The starting design is a 64-residue minibinder that lays its second and third helices across the strands and loops of its target, the large ribosomal subunit protein uL24 from Pseudomonadota. The structures and binding effects described here, however plausible, are computed predictions rather than measurements.

Target sequence: MKRIKSGDEVIVIAGKSKGHIGKVLRVIDDAVVVEGGNLIKKHIKPNPQKPENKGGIIAREAPLHVSNVAHYNPVTKKADKVGFKYLESNGVSKKVRYYKSNNEIIDRI

Starting design: SVEELFEELKRMSKKLSIYVKYFKFLVDEGASKEELRIFYEYAAGEIDPRYREDFRRLYELVIA

Predicted starting complex, target first:
């Protein structure tokens, strides 16, 4: 079970985007893309001979190494670590992630 | 082959690896040449200069 998954709320703990809080858009092995984090902005020149192509700014999230992000606990409002434990429901045992600071469950059962 | 170069570059350094992996993701998703160029120019400025030439060769093979 991965520590960081798509949809998780994370905080960037190192690099140019340190302090940014956002949702994980995707995980590609050890590369993590965080919504609004580590933005690349490129100004595209307008082409006056093609009025429909007016240019503009393209903004895209660049990847971060997974070691540069941590889970963000919305209750404590701090970076947190996660633990793993099993919860039982209707005789079925399911492994879930929980915030270590306050024992709140991250995953839905 | 292009695939062999991807795998070779992923092994060179930890920091280079995330840029190579994301570049491959963009290629596999069918990103336009302009989108690939924008990411390439960003990544080339972020990676260790020791690996910049290798990354450039990968980029040129991909967009050829």
């Amino acid at each position: 079970m991965k520590r960081i998954k798509s949809g998780d709320e994370v905080i960037v703990i190192a690099g140019k985007s340190k302090g940014h809080i956002g949702k994980v858009l995707r995980v590609i092995d050890d590369a993590v893309v965080v919504e609004g984090g580590n933005l690349i902005k490129k100004h595209i020149k307008p082409n006056p001979q093609k009025p429909e192509n007016k240019g503009g700014i393209i903004a895209r999230e660049a990847p971060l190494h997974v070691s540069n992000v941590a889970h963000y606990n919305p209750v404590t409002k701090k970076a947190d670590k996660v633990g793993f434990k099993y919860l039982e429901s209707n005789g079925v045992s399911k492994k879930v992630r929980y915030y270590k600071s306050n024992n709140e469950i991250i995953d839905r059962i | 082959s292009v695939e062999e170069l991807f795998e070779e570059l992923k092994r060179m350094s930890k920091k280079l690896s995330i840029y190579v992996k994301y570049f491959k993701f963009l290629v596999d998703e069918g990103a336009s040449k302009e989108e690939l160029r924008i990411f390439y120019e960003y990544a080339a400025g972020e990676i260790d200069p020791r690996y910049r030439e290798d990354f450039r060769r990968l980029y040129e093979l991909v967009i050829a």

On the binder's second helix, Ile18, Tyr22 and Phe25 cover a largely nonpolar target surface that includes Ile28, Ala31, Val33 and Pro63, while the binder's Lys21 forms salt bridges with target Asp29 and Asp30. On the third helix, Tyr42 rests against target Ile40 and Ala62, and the binder's Glu35, Glu41 and Glu46 pair with target Arg60, Lys42 and Lys16, respectively. Each round mutates the running best, initially this design.

Problem: I'm deciding whether to order the round 1 variant, K21E, I38V and E41D. Does it bind better or worse than the running best?

Solution: Worse; predicted binding drops, and the starting design stays. Binder Glu21 gives up the salt bridges to target Asp29 and Asp30, bringing negative charge toward an acidic loop. The binder's Val38 reaches target Ile40 and Ile58, and its Asp41 still pairs with target Lys42, but the pose shifts and contact with target His65 is lost. The charge reversal is a plausible cause, though not isolated.

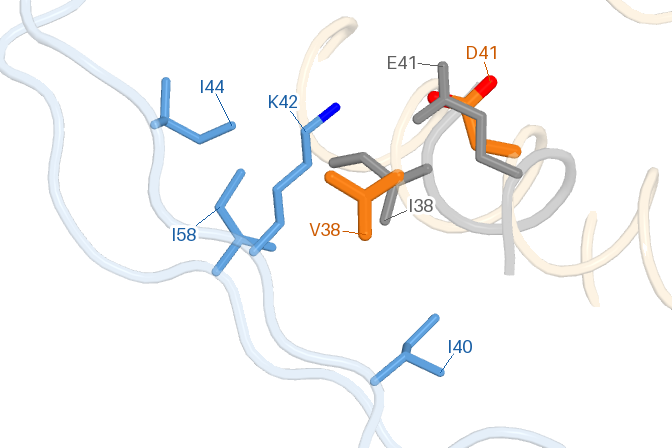
I38V and E41D beside target Ile40, Lys42, Ile44 and Ile58, with old side chains gray, new ones orange and target residues blue. Each close-up shows one of several predicted models, with close polar atoms joined by dashes; the text follows the consensus of the predictions, so the two can differ.

Problem: Could you tell me whether Y42F tends to improve or spoil binding?

Solution: It is predicted to improve it, and Y42F joins the running best. Removing the hydroxyl costs a hydrogen bond to target Asn38, but the ring stays against target Ile40 and Ala62. The binder's Tyr19 now meets target Pro63, and its Phe39 meets target Ile40. A wholly nonpolar ring apparently suits this patch.

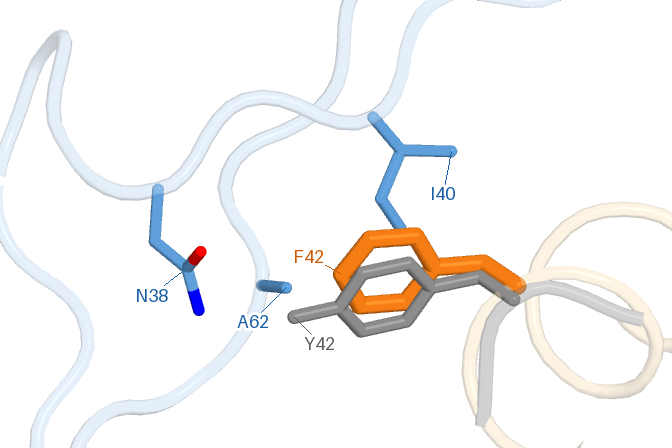
Y42F with target Asn38, Ile40 and Ala62.

Problem: Would you expect I18V to destabilise the complex?

Solution: Yes, the complex is likely destabilised, so Ile18 stays. Binder Ile18 touches target Asp30, Ala31, Leu64 and His65; valine, a carbon shorter, keeps Ala31 and turns to Pro63. The binder's Lys21 also loses its salt bridge to target Asp30. With these neighbours, the longer side chain seems to help seat the second helix.

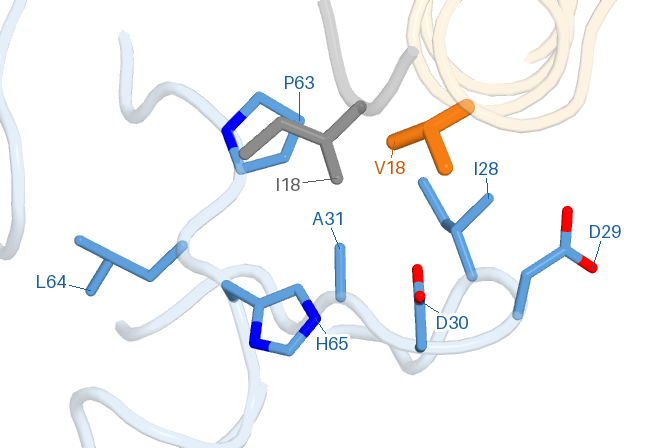
I18V with target Asp30, Ala31, Pro63, Leu64 and His65.

Problem: Should I order K14R, F25Y and E34L together? Is binding better or worse?

Solution: Better; modelled binding improves, and all three are carried forward. Binder Tyr25 keeps the ring's contacts with target Arg26 and Ile28 and adds a hydrogen bond to Arg26. Binder Leu34 grazes target Ile44 and Ile58, where glutamate had no lasting partner, and binder Arg14 lies against target His65 as lysine did. The hydrogen bond and added nonpolar surface may both help, but their shares are unknown.

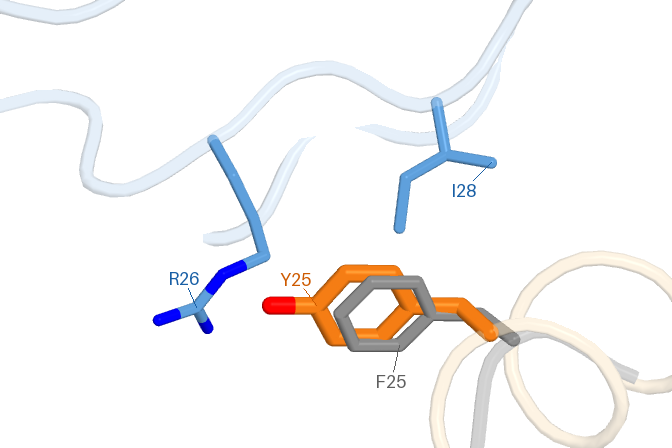
F25Y with target Arg26 and Ile28.

Problem: Does combining S17G, I18V and I38F tend to improve or spoil binding?

Solution: It tends to spoil predicted binding, and the set is dropped. Binder Phe38 extends its contacts to target Ile40 and Arg60, but binder Val18 leaves target Asp30, Ala31 and Leu64. Binder position 17 stays off the target, although glycine generally weakens a helix. Either of these last two changes could outweigh the larger ring's reach.

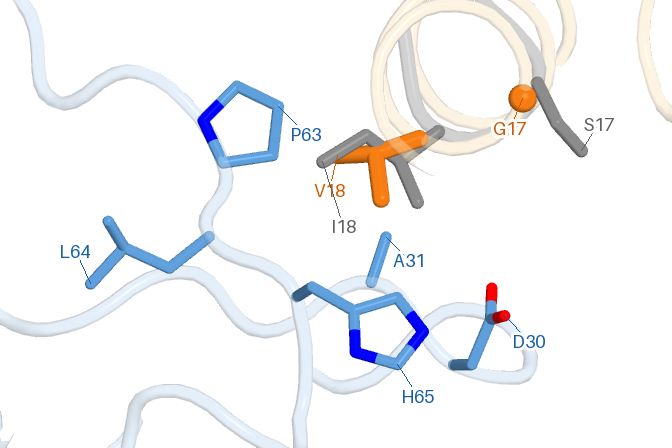
I18V and S17G with target Asp30, Ala31, Pro63, Leu64 and His65.

Problem: Is R14P likely to destabilise the complex?

Solution: No, stability likely stays about the same, and the running best keeps Arg14. Proline gives up the contact with target His65, which suggests that this contact contributes little. Proline often disrupts helices, but no clear penalty appears here.

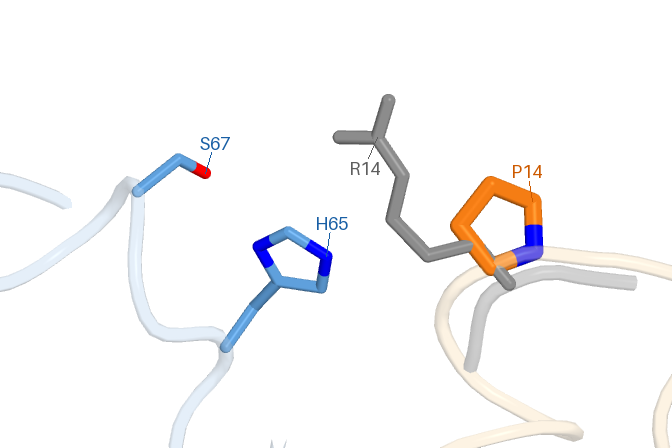
R14P with target His65 and Ser67.

Problem: What if I order I18V alone, now on the round 4 design? Better or worse?

Solution: Far worse in the prediction, so Ile18 stays. As in round 3, valine leaves target Asp30, Leu64 and His65, and binder Lys21 loses its bridge to target Asp30. The binder's Arg14 and Tyr19 also slip off the target. These much-repeated contact changes do not explain why the penalty is larger now.

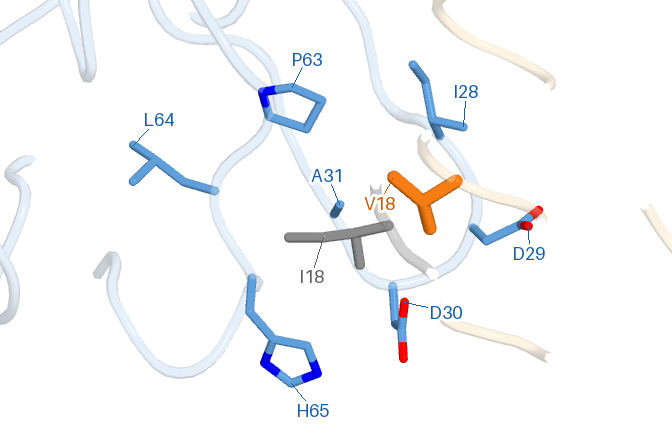
I18V with target Asp29, Asp30, Ala31, Pro63 and His65.

Problem: Please tell me whether I18W, Y19I and E35Y together improve or spoil binding.

Solution: They are predicted to spoil it badly and are discarded. The variant cannot be placed reliably, so its contacts are unknown. Tryptophan may crowd the site beside target Ala31, isoleucine replaces the ring that met target Pro63, and tyrosine lacks the charge to pair with target Arg60.

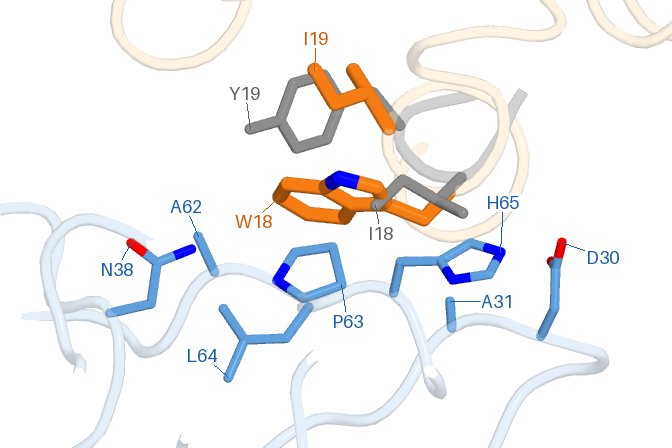
I18W and Y19I laid onto the earlier design's pose, with target Ala31, Pro63, Leu64 and His65.

Problem: Would you expect I18H, Y19M and I38D to destabilise the complex?

Solution: Yes, it is likely destabilised, and none is kept. Binder His18 preserves isoleucine's contacts, while binder Met19 only brushes target Pro63. Binder Asp38 leaves target Ile58 and hydrogen-bonds to target His43. Meanwhile the binder's Glu35 switches from target Arg60 to Lys42, and its Glu41 loses that lysine. The new polar contacts may be poor compensation for the old pairings.

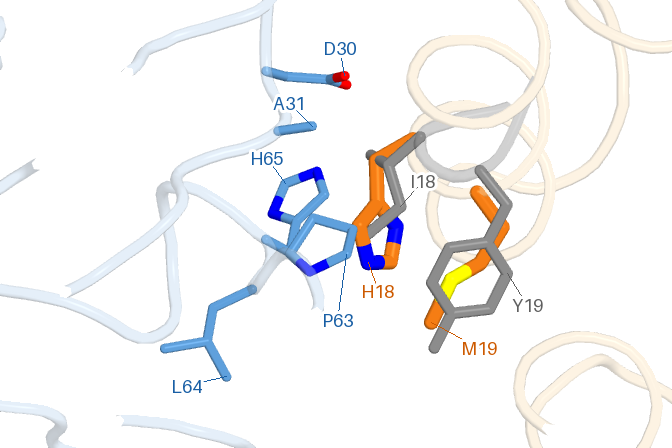
I18H and Y19M with target Asp30, Ala31, Pro63, Leu64 and His65.

Problem: I'm considering E35T. Does it bind better or worse than the running best?

Solution: Far worse by prediction, and Glu35 stays. No dependable binding arrangement emerges. Threonine is short and uncharged, so it cannot replace the salt bridge to target Arg60, and it favours helices less. Since this mutation stands alone, it suggests that the glutamate is an anchor.

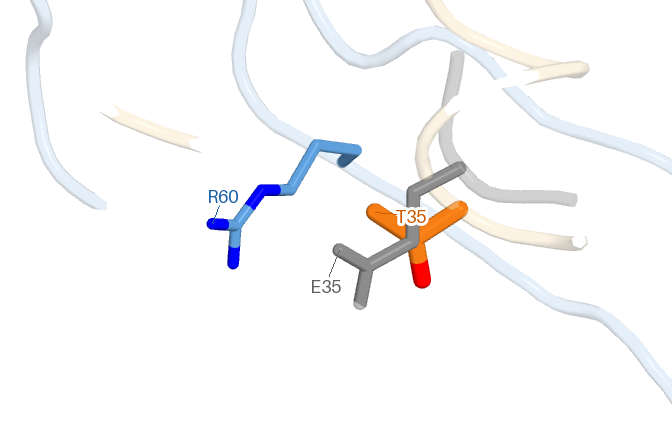
E35T with target Arg60.

Problem: Does K21N tend to improve or spoil binding?

Solution: It greatly spoils computed binding, so Lys21 remains. Asparagine still touches target Asp29 and hydrogen-bonds to target Asp30, as does the binder's Ser17, but the salt bridges are gone. Neutral hydrogen bonds seem a weak substitute for positive charge at this acidic loop.

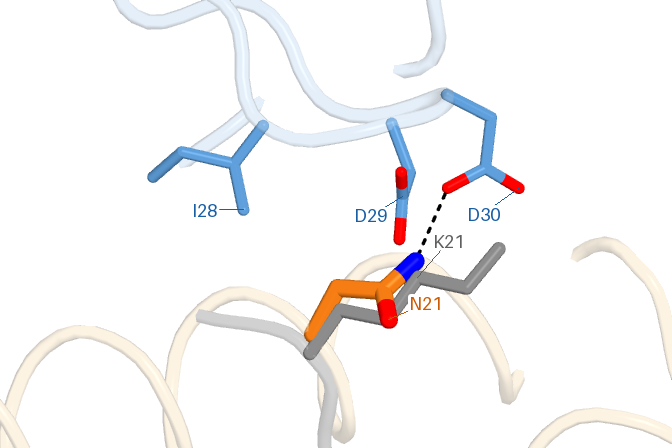
K21N with target Ile28, Asp29 and Asp30.

Problem: Would Y22L, Y25E and L34G together destabilise the complex?

Solution: Yes, severely, according to the prediction, and the running best stands. The binder finds no trustworthy position. The mutations remove the rings covering target Arg26, Ile28, Val33 and Pro63, and put a flexible glycine in the third helix. Lost nonpolar coverage is a reasonable explanation, but no single mutation can be blamed.

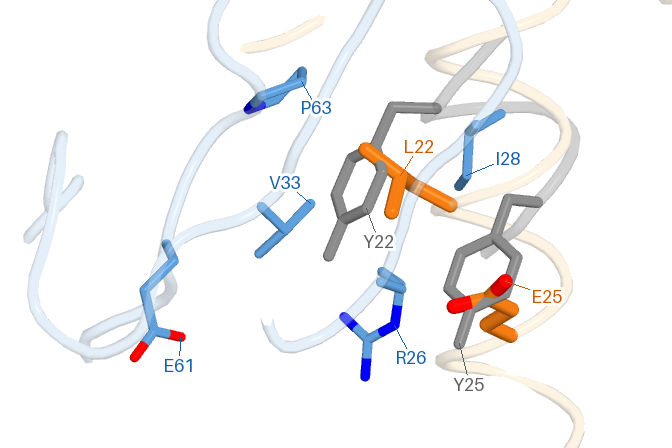
Y22L and Y25E with target Arg26, Ile28, Val33 and Pro63.

Problem: If I order I18E, E35F and F42Y together, is binding better or worse?

Solution: It is expected to be far worse, and the set is dropped. With the placement uncertain, only the old contacts offer clues. Binder Glu18 would put an acid beside target Asp30, binder Phe35 cannot form the salt bridge to target Arg60, and F42Y undoes the round 2 mutation.

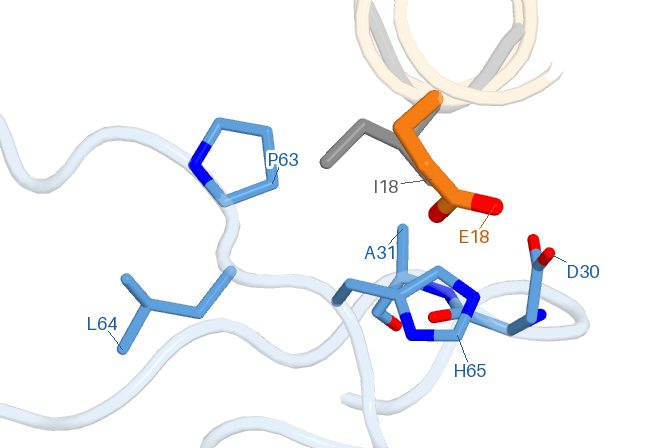
I18E laid onto the earlier design's pose, with target Asp30, Ala31, Leu64 and His65.

Problem: I would like to know whether I18V, Y22V and R37V improve or spoil binding.

Solution: They spoil predicted binding severely and are left behind. No convincing complex forms. Binder Arg37 had no persistent target partner, so suspicion falls more on shrinking the binder's Ile18 and Tyr22, which together covered target Ile28, Ala31, Val33 and Pro63.

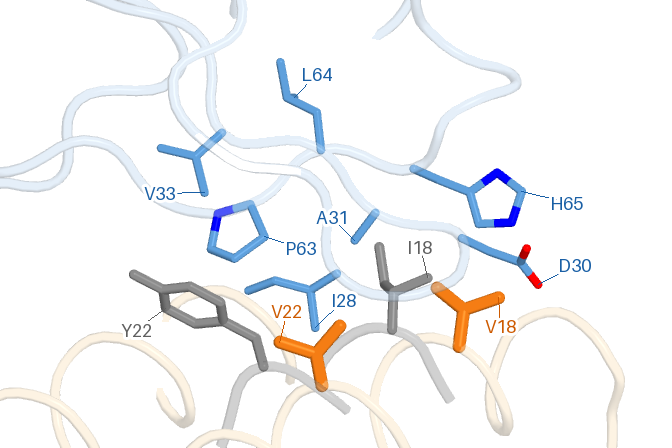
I18V and Y22V with target Ile28, Ala31, Val33, Pro63 and His65.

Problem: Would you expect I18V, I38M and F39L to destabilise the complex?

Solution: No, the complex is likely stabilised, and all three enter the running best. Flexible binder Met38 keeps target Lys42 and Ile58 and adds Ile40 and Arg60, while binder Leu39 only skims target Ile40 and Pro63. Binder Val18 meets target Ala31, Pro63 and His65, and this time the bridge from binder Lys21 to target Asp30 survives. The binder's Tyr22 also gains a hydrogen bond to target Arg26. Since I18V alone was unfavourable, the third-helix changes probably accommodate or outweigh it, though neither is tested separately.

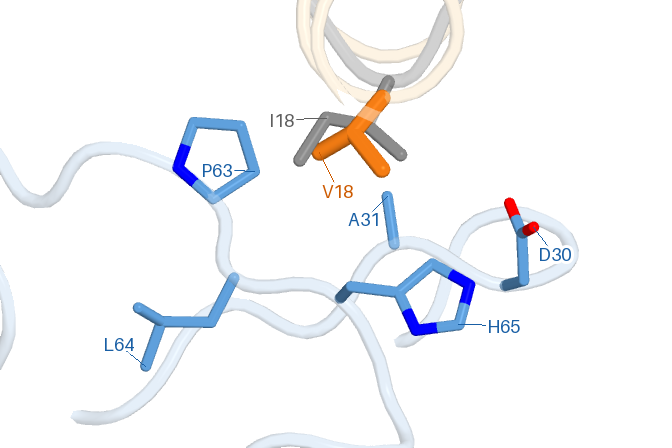
I18V with target Asp30, Ala31, Pro63, Leu64 and His65.

Problem: Is a variant with R14K, L39Q and E41P a better or worse one to order?

Solution: Far worse; predicted binding collapses, and the round 15 design stays. The modelling settles on no reliable pose. The replaced residues made modest contacts, and lysine served at binder position 14 before. Proline may distort the third helix, or glutamine may be too polar beside target Ile40 and Pro63.

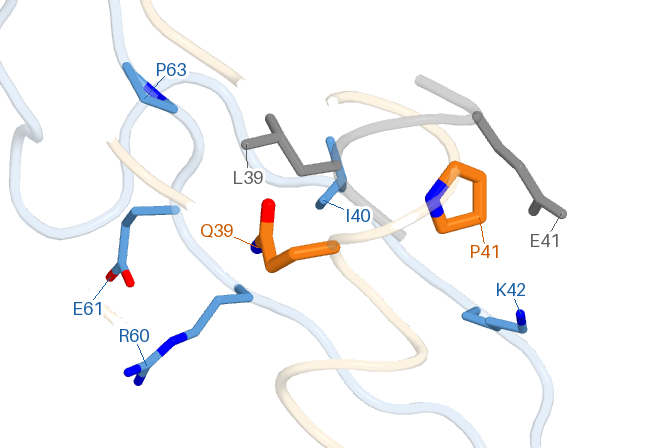
L39Q and E41P with target Ile40, Lys42, Arg60 and Pro63.

Problem: Could you say whether R37Q tends to improve or spoil binding?

Solution: It seems to do neither in the prediction, so Arg37 remains. Glutamine removes a positive charge near target Lys42 and makes only glancing contact with it. Any repulsion there is apparently too mild to matter.

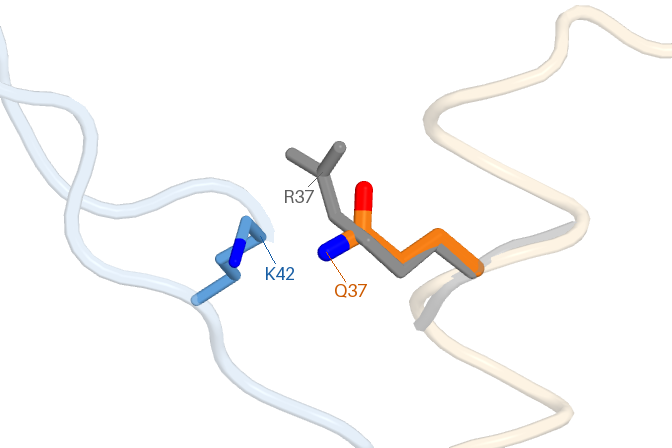
R37Q with target Lys42.

Problem: Would you expect K21Y to destabilise the complex?

Solution: Yes, it is likely much less stable, and Lys21 stays. Tyrosine lies against target Ile28 and Asp29 but cannot form salt bridges with Asp29 and Asp30. Together with the glutamate and asparagine variants, this points to charge as the quality that matters here.

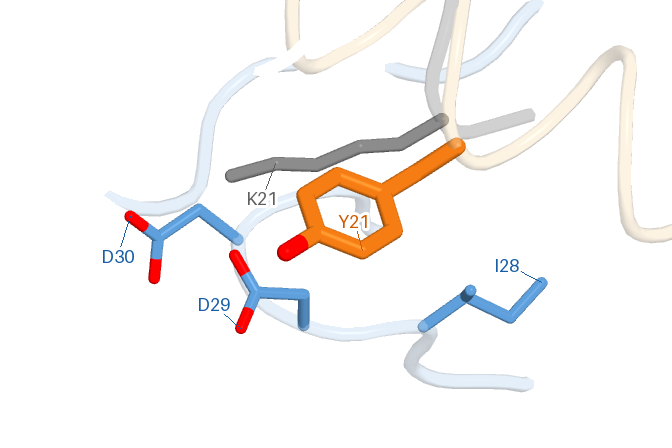
K21Y with target Ile28, Asp29 and Asp30.

Problem: I'm weighing an order for E46R. Does it bind better or worse?

Solution: Worse; computed binding drops, and Glu46 is retained. The charge reversal ends the salt bridge to target Lys16, and arginine finds no regular partner. The binder also loses contact with target His65 and its bridge to target Asp30, suggesting that the lost pairing helped hold the whole pose.

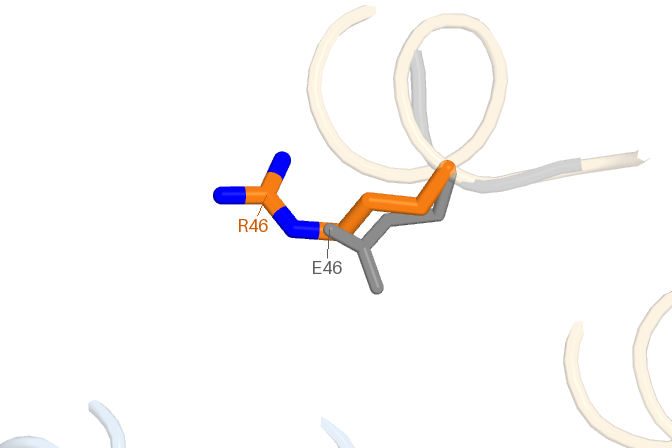
E46R, with the old binder laid onto the new pose and no target residue close enough to be drawn.

The overall best is the round 15 design, carrying K14R, I18V, F25Y, E34L, I38M, F39L and Y42F. It is predicted to bind far better than the start, with a confidently modelled interface.

Final design: SVEELFEELKRMSRKLSVYVKYFKYLVDEGASKLELRMLYEFAAGEIDPRYREDFRRLYELVIA

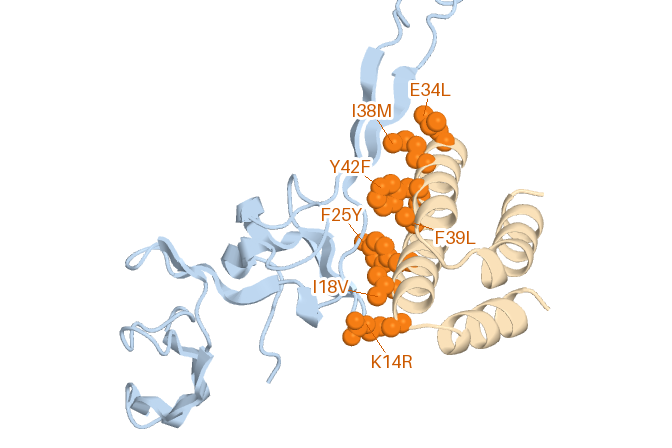
The whole final complex, with the target pale blue, the binder pale orange and side chains that differ from the start as orange spheres.

Against this target, the predictions favour nonpolar coverage held in place by complementary charges. The clearest charge preferences are binder Lys21 facing target Asp29 and Asp30, binder Glu35 facing target Arg60, and binder Glu46 facing target Lys16. On the binder's second helix, tyrosines at 22 and 25 cover target Ile28, Val33 and Pro63 and hydrogen-bond to target Arg26. On its third, Phe42 suits target Ile40 and Ala62, while Leu34 and Met38, each introduced with other mutations, spread over target Ile40, Ile44 and Ile58. Binder position 18 does best with a branched nonpolar side chain, with valine favoured only alongside Met38 and Leu39. Binder positions 14 and 37 appear tolerant.

The predictions argue against neutralising or reversing those key charges, even in exchange for new hydrogen bonds or ring contacts. Less directly, because these changes came in groups, they also discourage shrinking the binder's Tyr22, placing acids at binder positions 18, 25 or 38, and putting glycine or proline within the third helix.